# Designing a nanobody against DNA polymerase III subunit beta

The target was DNA polymerase III subunit beta from Porphyromonas macacae, possibly just one domain of it.

Target sequence: MNNVLKITKVNPSKELIGKLEALLANMQIFYTNLRALHWHIEGKQFFELHKQYENLYDEMAEQIDEVAERLLQLGAKPENKFSEYLKISSIKEIGKISDAKEGIAIVEEGYGVLISLEREIIDAAEPVKDEVTTDLMVGFLGGQEKLIWMLNAYKG

Starting nanobody, numbered sequentially along the chain like the target: QVQLVESGGGSVQAGGSLRLSCAASGTTVSNYEMGWFRQAPGKEREGVAALNPGKGRTYYADSVKGRFTVSLDNAKNTVYLQMNSLKPEDTALYYCAAVPPGGFFGLPGLEDNYWGQGTQVTVSA

Modelled complex:
Amino acid sequence: MNNVLKITKVNPSKELIGKLEALLANMQIFYTNLRALHWHIEGKQFFELHKQYENLYDEMAEQIDEVAERLLQLGAKPENKFSEYLKISSIKEIGKISDAKEGIAIVEEGYGVLISLEREIIDAAEPVKDEVTTDLMVGFLGGQEKLIWMLNAYKG
Amino acid sequence: QVQLVESGGGSVQAGGSLRLSCAASGTTVSNYEMGWFRQAPGKEREGVAALNPGKGRTYYADSVKGRFTVSLDNAKNTVYLQMNSLKPEDTALYYCAAVPPGGFFGLPGLEDNYWGQGTQVTVSA
């Protein structure tokens, strides 16, 4: 047990670490998908969606860093190869999407995957009493669930 | 209560310039994403320019790129739209809007989005 874990008294499971690594991989693929949506959006909703897709991937970059650093705090080494992210992630790369309705659906689907994983991480954190990881996931969930509500209202 | 008051509109000949101001009260503009929108008679409202003070980023509609500049004066709690090389198609009622971070422009009442009453810009050929 490394010195950090001796001091902090957290004893993470393989299940918890594995789910955090899955979240990281999905976030990395989703981050890239959000950038592609930002680049290729066209049409009447361009001004709004071009800006909103950028806000989303900026926030995702911050969350990616928080997940990777949490893995480090738990004594793991976060994956950094994109080829490995592609193998792990259930979120898949997208094409060049210019349609607003299609792009919004991709965003909703991607956050759906992340929300499900974040809830699974909370479940995995409970037996090992990792309240810090739970708090991090609850923070993500709060923002992401609010976003899903707003996207649904935006669609009409 | 947050209020946005636009000023600086008027009539100008094509090729001329105007500077619009959006003075905010009841909040600090740097806590918001600030945007300029316009609406010509019989047309839908369209986004013109936006500024994200936290990110230091600006956004422009293709029709105004290179001609319009959005900026912020924190000391005066005011957002500006400098409009150069004005064209008759720029004639519209110009609105300032403030959207909380993570909010969506164009969705009034869904977030704490605030809109001014608008200032008229008329560009003669």

All structures and binding outcomes here were computed rather than measured, so they may be mistaken.

## Round 1: L to A at position 107

The nanobody's L107, in CDR3, packed against the target's Y154. Replacing it with alanine made the design rank worse than the start, with no reliable pose predicted. Alanine was probably too short to cover the aromatic ring as leucine had.

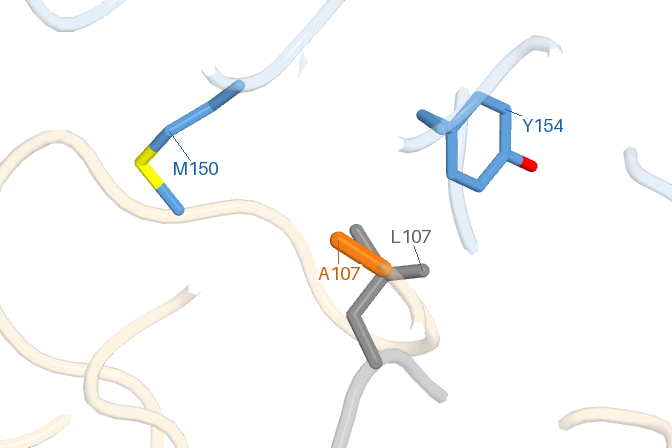
L to A at position 107 near target M150 and Y154, with the old side chain gray, the new one orange and target residues blue. Here and below, any dashes link polar atoms that lie close in one sampled model; a bond that most other predictions lack is treated as absent in the text.

## Round 2: G to D at position 109

G109 in CDR3 had no lasting contact with the target. With aspartate there, the design ranked better, and the substitution was kept.

D109 made no lasting contact either. Elsewhere, the nanobody's L107 picked up target A153, while its E111 lost target M150. The contacts did not clearly explain the gain, though replacing a flexible glycine may have steadied the loop.

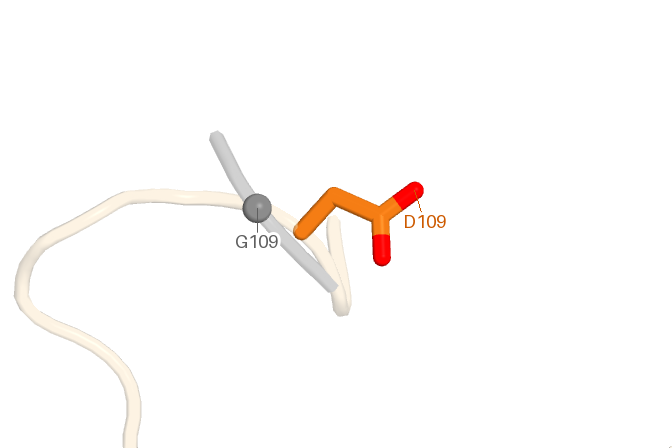
G to D at position 109, with no target residue close enough to draw.

## Round 3: F to L at position 105

F105 in CDR3 rested against the target's K51. The leucine variant ranked worse than the best design so far and could not be placed with confidence. A flat ring can lie along the hydrocarbon part of a lysine, and the smaller, branched leucine probably fitted that surface less well.

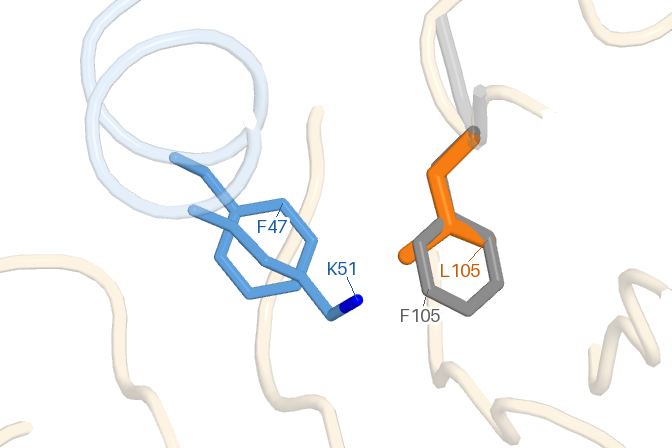
F to L at position 105, beside target F47 and K51.

## Round 4: G to D at position 103

G103 in CDR3 only grazed the target's Q52 and M150. Aspartate ranked worse and left the pose uncertain. There may have been too little room for a side chain, or the loop may have needed a backbone shape that glycine adopts most easily.

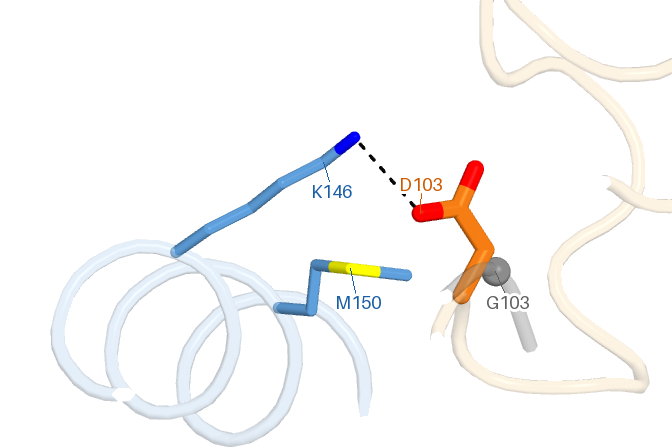
G to D at position 103, with target K146 and M150.

## Round 5: L to G at position 110

The CDR3 residue L110 lay against the target's W149. Removing its side chain gave a design that ranked worse.

G110 kept no stable contact. The nanobody's F104 gained packing on target M150 and L151, and its K55 formed a salt bridge with target E62. These apparently did not make up for uncovering the tryptophan and loosening the loop.

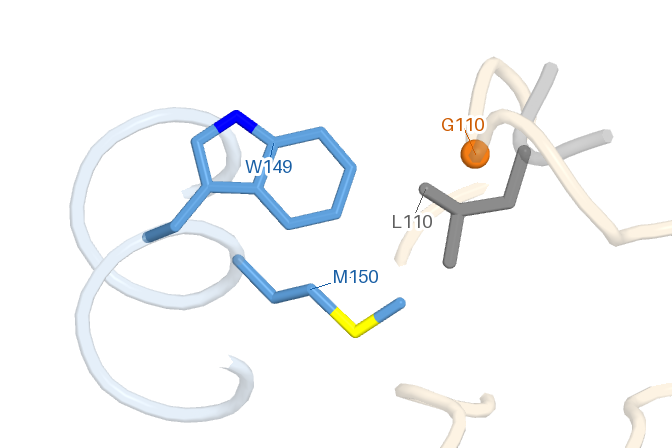
L to G at position 110, next to target W149 and M150.

## Round 6: R to F at position 57

R57 in CDR2 packed against the target's E54 and formed a salt bridge with it. Phenylalanine ranked far worse, and no dependable pose emerged. The likely cause was trading a flexible, positive side chain for a nonpolar ring beside the target's acidic E54 and D58.

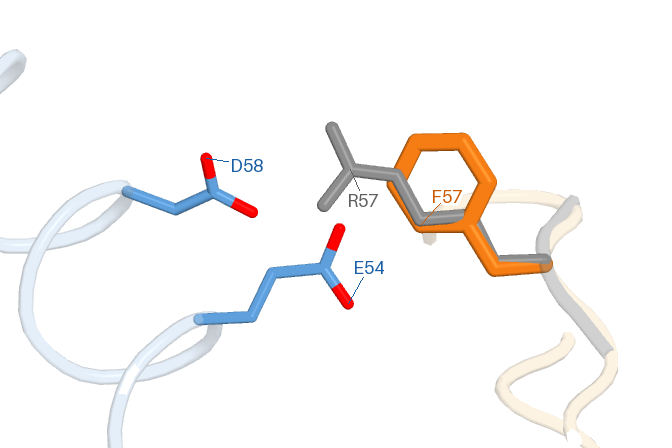
R to F at position 57 near target E54 and D58, with the variant laid onto the earlier design's pose.

## Round 7: G to Y at position 103

This round put tyrosine in place of the CDR3 glycine that brushed target Q52 and M150. It ranked worse than the best design so far, without a convincing pose. Since a charged and an aromatic residue had both lost ground here, space or backbone shape seemed a likelier explanation than charge.

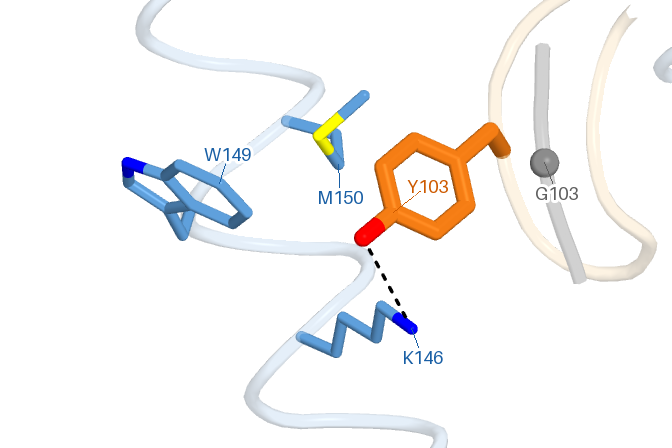
G to Y at position 103, among target K146, W149 and M150.

## Round 8: G to S at position 106

G106 in CDR3 made only glancing contact with the target's E48 and Y154. Serine ranked better and joined D109 in the best design so far.

S106 hydrogen-bonded to target E48 through both its backbone and its hydroxyl. The nanobody's G102 and G103 gained backbone hydrogen bonds to target Q52 and K51, respectively, and its K55 paired with target E62. Its E33 and A50 stopped packing on target K51. A small donor suits a carboxylate, and this one plausibly anchored the neighboring loop too.

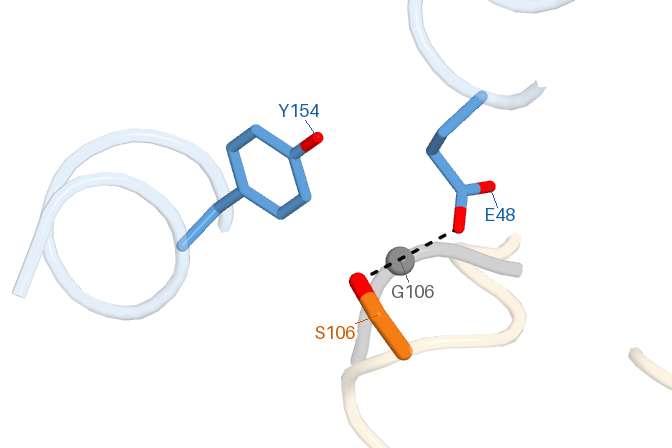
G to S at position 106, with target E48 and Y154.

## Round 9: Y to F at position 59

Y59 in CDR2 packed on the target's K51 and E54 and hydrogen-bonded to E54. The substitution removed only its hydroxyl, and the design ranked worse.

F59 kept both packing contacts but lost the hydrogen bond, and the nanobody's F105 lost contact with target E48. This suggested that the hydroxyl contributed something beyond the ring's packing.

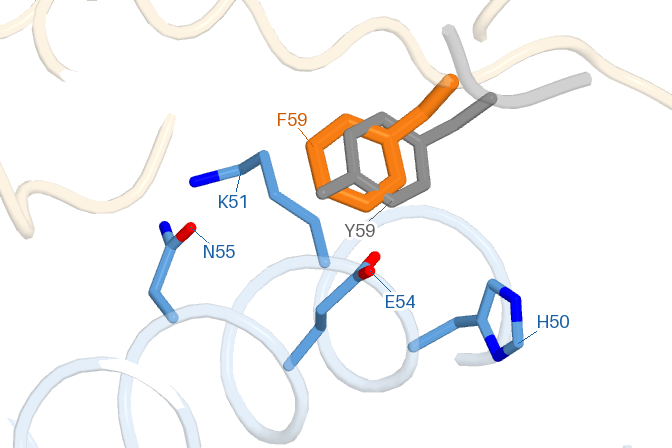
Y to F at position 59, facing target H50, K51, E54 and N55.

## Round 10: Y to Q at position 59

The same tyrosine, lying across target K51 and E54, was next changed to glutamine. This variant ranked far worse, with no trustworthy pose. Glutamine can hydrogen-bond but lacks a broad, rigid face. Taken with round 9, this suggested that both ring and hydroxyl mattered, the ring more so.

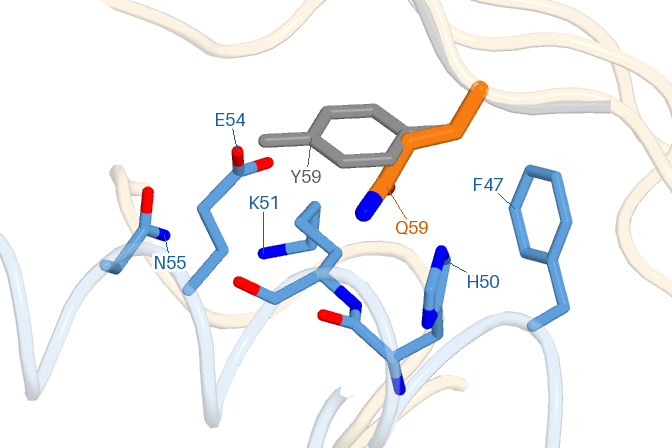
Y to Q at position 59 near target F47, H50, K51, E54 and N55, with the variant laid onto the earlier design's pose.

## Round 11: A to Y at position 50

A50 in CDR2 touched the target's F47. The tyrosine variant ranked better, so Y50 was carried forward with S106 and D109.

Y50 packed on both F47 and K51 of the target, probably filling space that alanine had left open. The nanobody's E33 regained its packing on target K51, and its K55 left target E62 for a hydrogen bond to N55 and a salt bridge with D58.

The nanobody's R57 lost a salt bridge with target D58, and its Y59 lost the hydrogen bond to target E54. That particular partner for the Y59 hydroxyl therefore seemed dispensable.

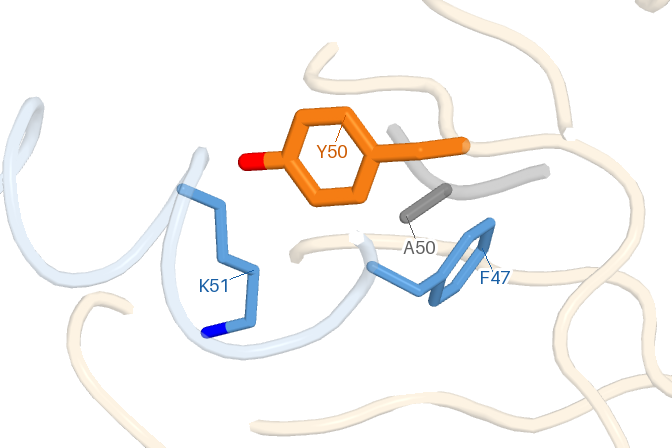
A to Y at position 50, against target F47 and K51.

## Round 12: G to A at position 103

By now, the backbone of the nanobody's G103 hydrogen-bonded to target K51 and Q52. Adding a methyl group made the design rank worse.

A103 kept both bonds, and the nanobody's R57 regained target D58. However, its E33 lost packing on target K51, its K55 lost the bond to target N55, and its F105 came off target F47. Even a small side chain seemed to disturb the fit, consistent with the other substitutions here.

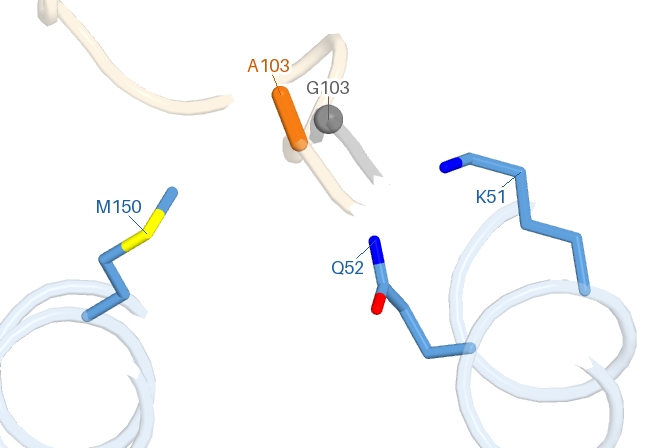
G to A at position 103, with target K51, Q52 and M150.

## Round 13: F to I at position 104

F104 in CDR3 nestled among the target's E48, Q52, M150, L151 and Y154. With isoleucine, the design ranked far worse.

I104 merely skimmed target Q52, and the nanobody's F105 lost target F47. Although also hydrophobic, the shorter, beta-branched side chain probably could not fill the ring's pocket.

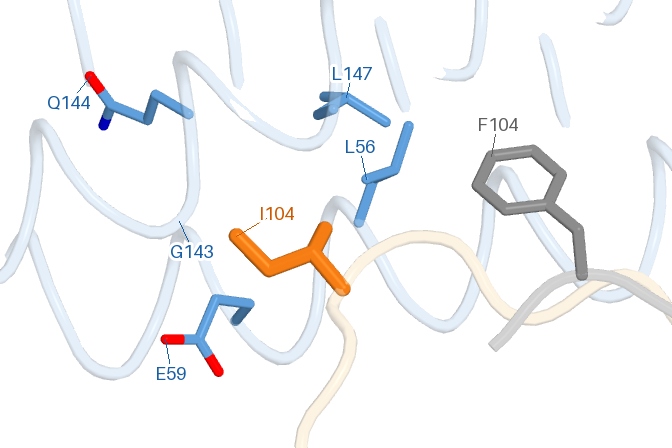
F to I at position 104 with target L56, E59, G143, Q144 and L147, and the old binder laid onto the new pose.

## Round 14: G to Y at position 102

G102 in CDR3 made a backbone hydrogen bond to the target's Q52. Tyrosine here ranked far worse than the best design so far.

Y102 lost that bond and only brushed target Q52, L56, E59 and M150. The nanobody's R57 regained target D58, but its K55 lost the bond to target N55, and its Y59 lost hydrogen bonds to the backbone of target F47 and K51. The bulky ring probably pushed the loop out of position.

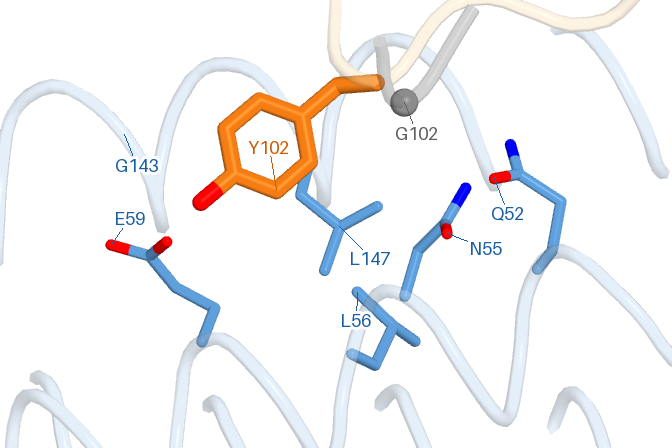
G to Y at position 102, among target Q52, N55, L56, E59, G143 and L147.

## Round 15: G to P at position 102

Proline then replaced the same glycine, whose backbone bonded to target Q52. The variant ranked far worse and had no credible pose. Proline restricts the backbone and lacks an amide hydrogen. As with tyrosine, the loop probably could no longer approach the target as closely as glycine allowed.

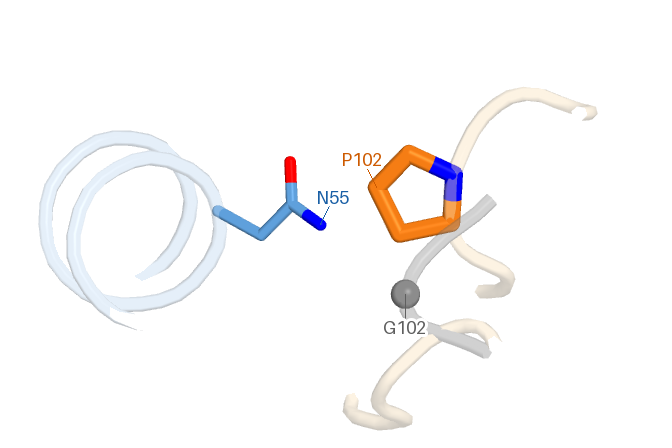
G to P at position 102, near target N55.

## The final design and what this target wants

The best design overall came from round 11 and carried A to Y at position 50, G to S at position 106 and G to D at position 109. It ranked far better than the start, with a confidently predicted interface.

Final sequence: QVQLVESGGGSVQAGGSLRLSCAASGTTVSNYEMGWFRQAPGKEREGVAYLNPGKGRTYYADSVKGRFTVSLDNAKNTVYLQMNSLKPEDTALYYCAAVPPGGFFSLPDLEDNYWGQGTQVTVSA

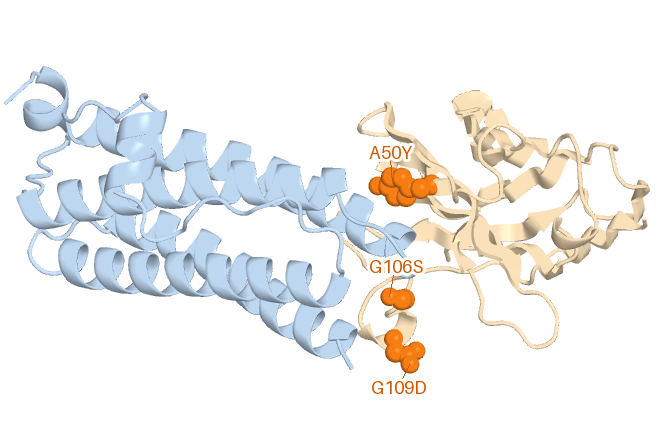
The whole final complex, with the target pale blue, the nanobody pale orange and the side chains that differ from the start as orange spheres.

The predictions favored aromatic residues around the target's helical F47 and K51, supplied by nanobody Y50, Y59 and F105. They also favored nanobody F104 in the pocket lined by target M150, L151 and Y154, with leucines at nanobody positions 107 and 110 covering target Y154 and W149.

Among polar residues, they favored nanobody R57 opposite target E54 and a small hydrogen-bond donor, S106, opposite target E48. Aspartate at nanobody position 109 helped without a lasting contact. The nanobody's E33, F37, K55 and E111 also contacted the target but were never varied.

The predictions argued against shrinking the hydrophobic anchors, removing the ring or hydroxyl of nanobody Y59, or trading its R57 for a nonpolar ring. At nanobody positions 102 and 103, where the backbone itself bonded to the target, they favored glycine over every alternative tried.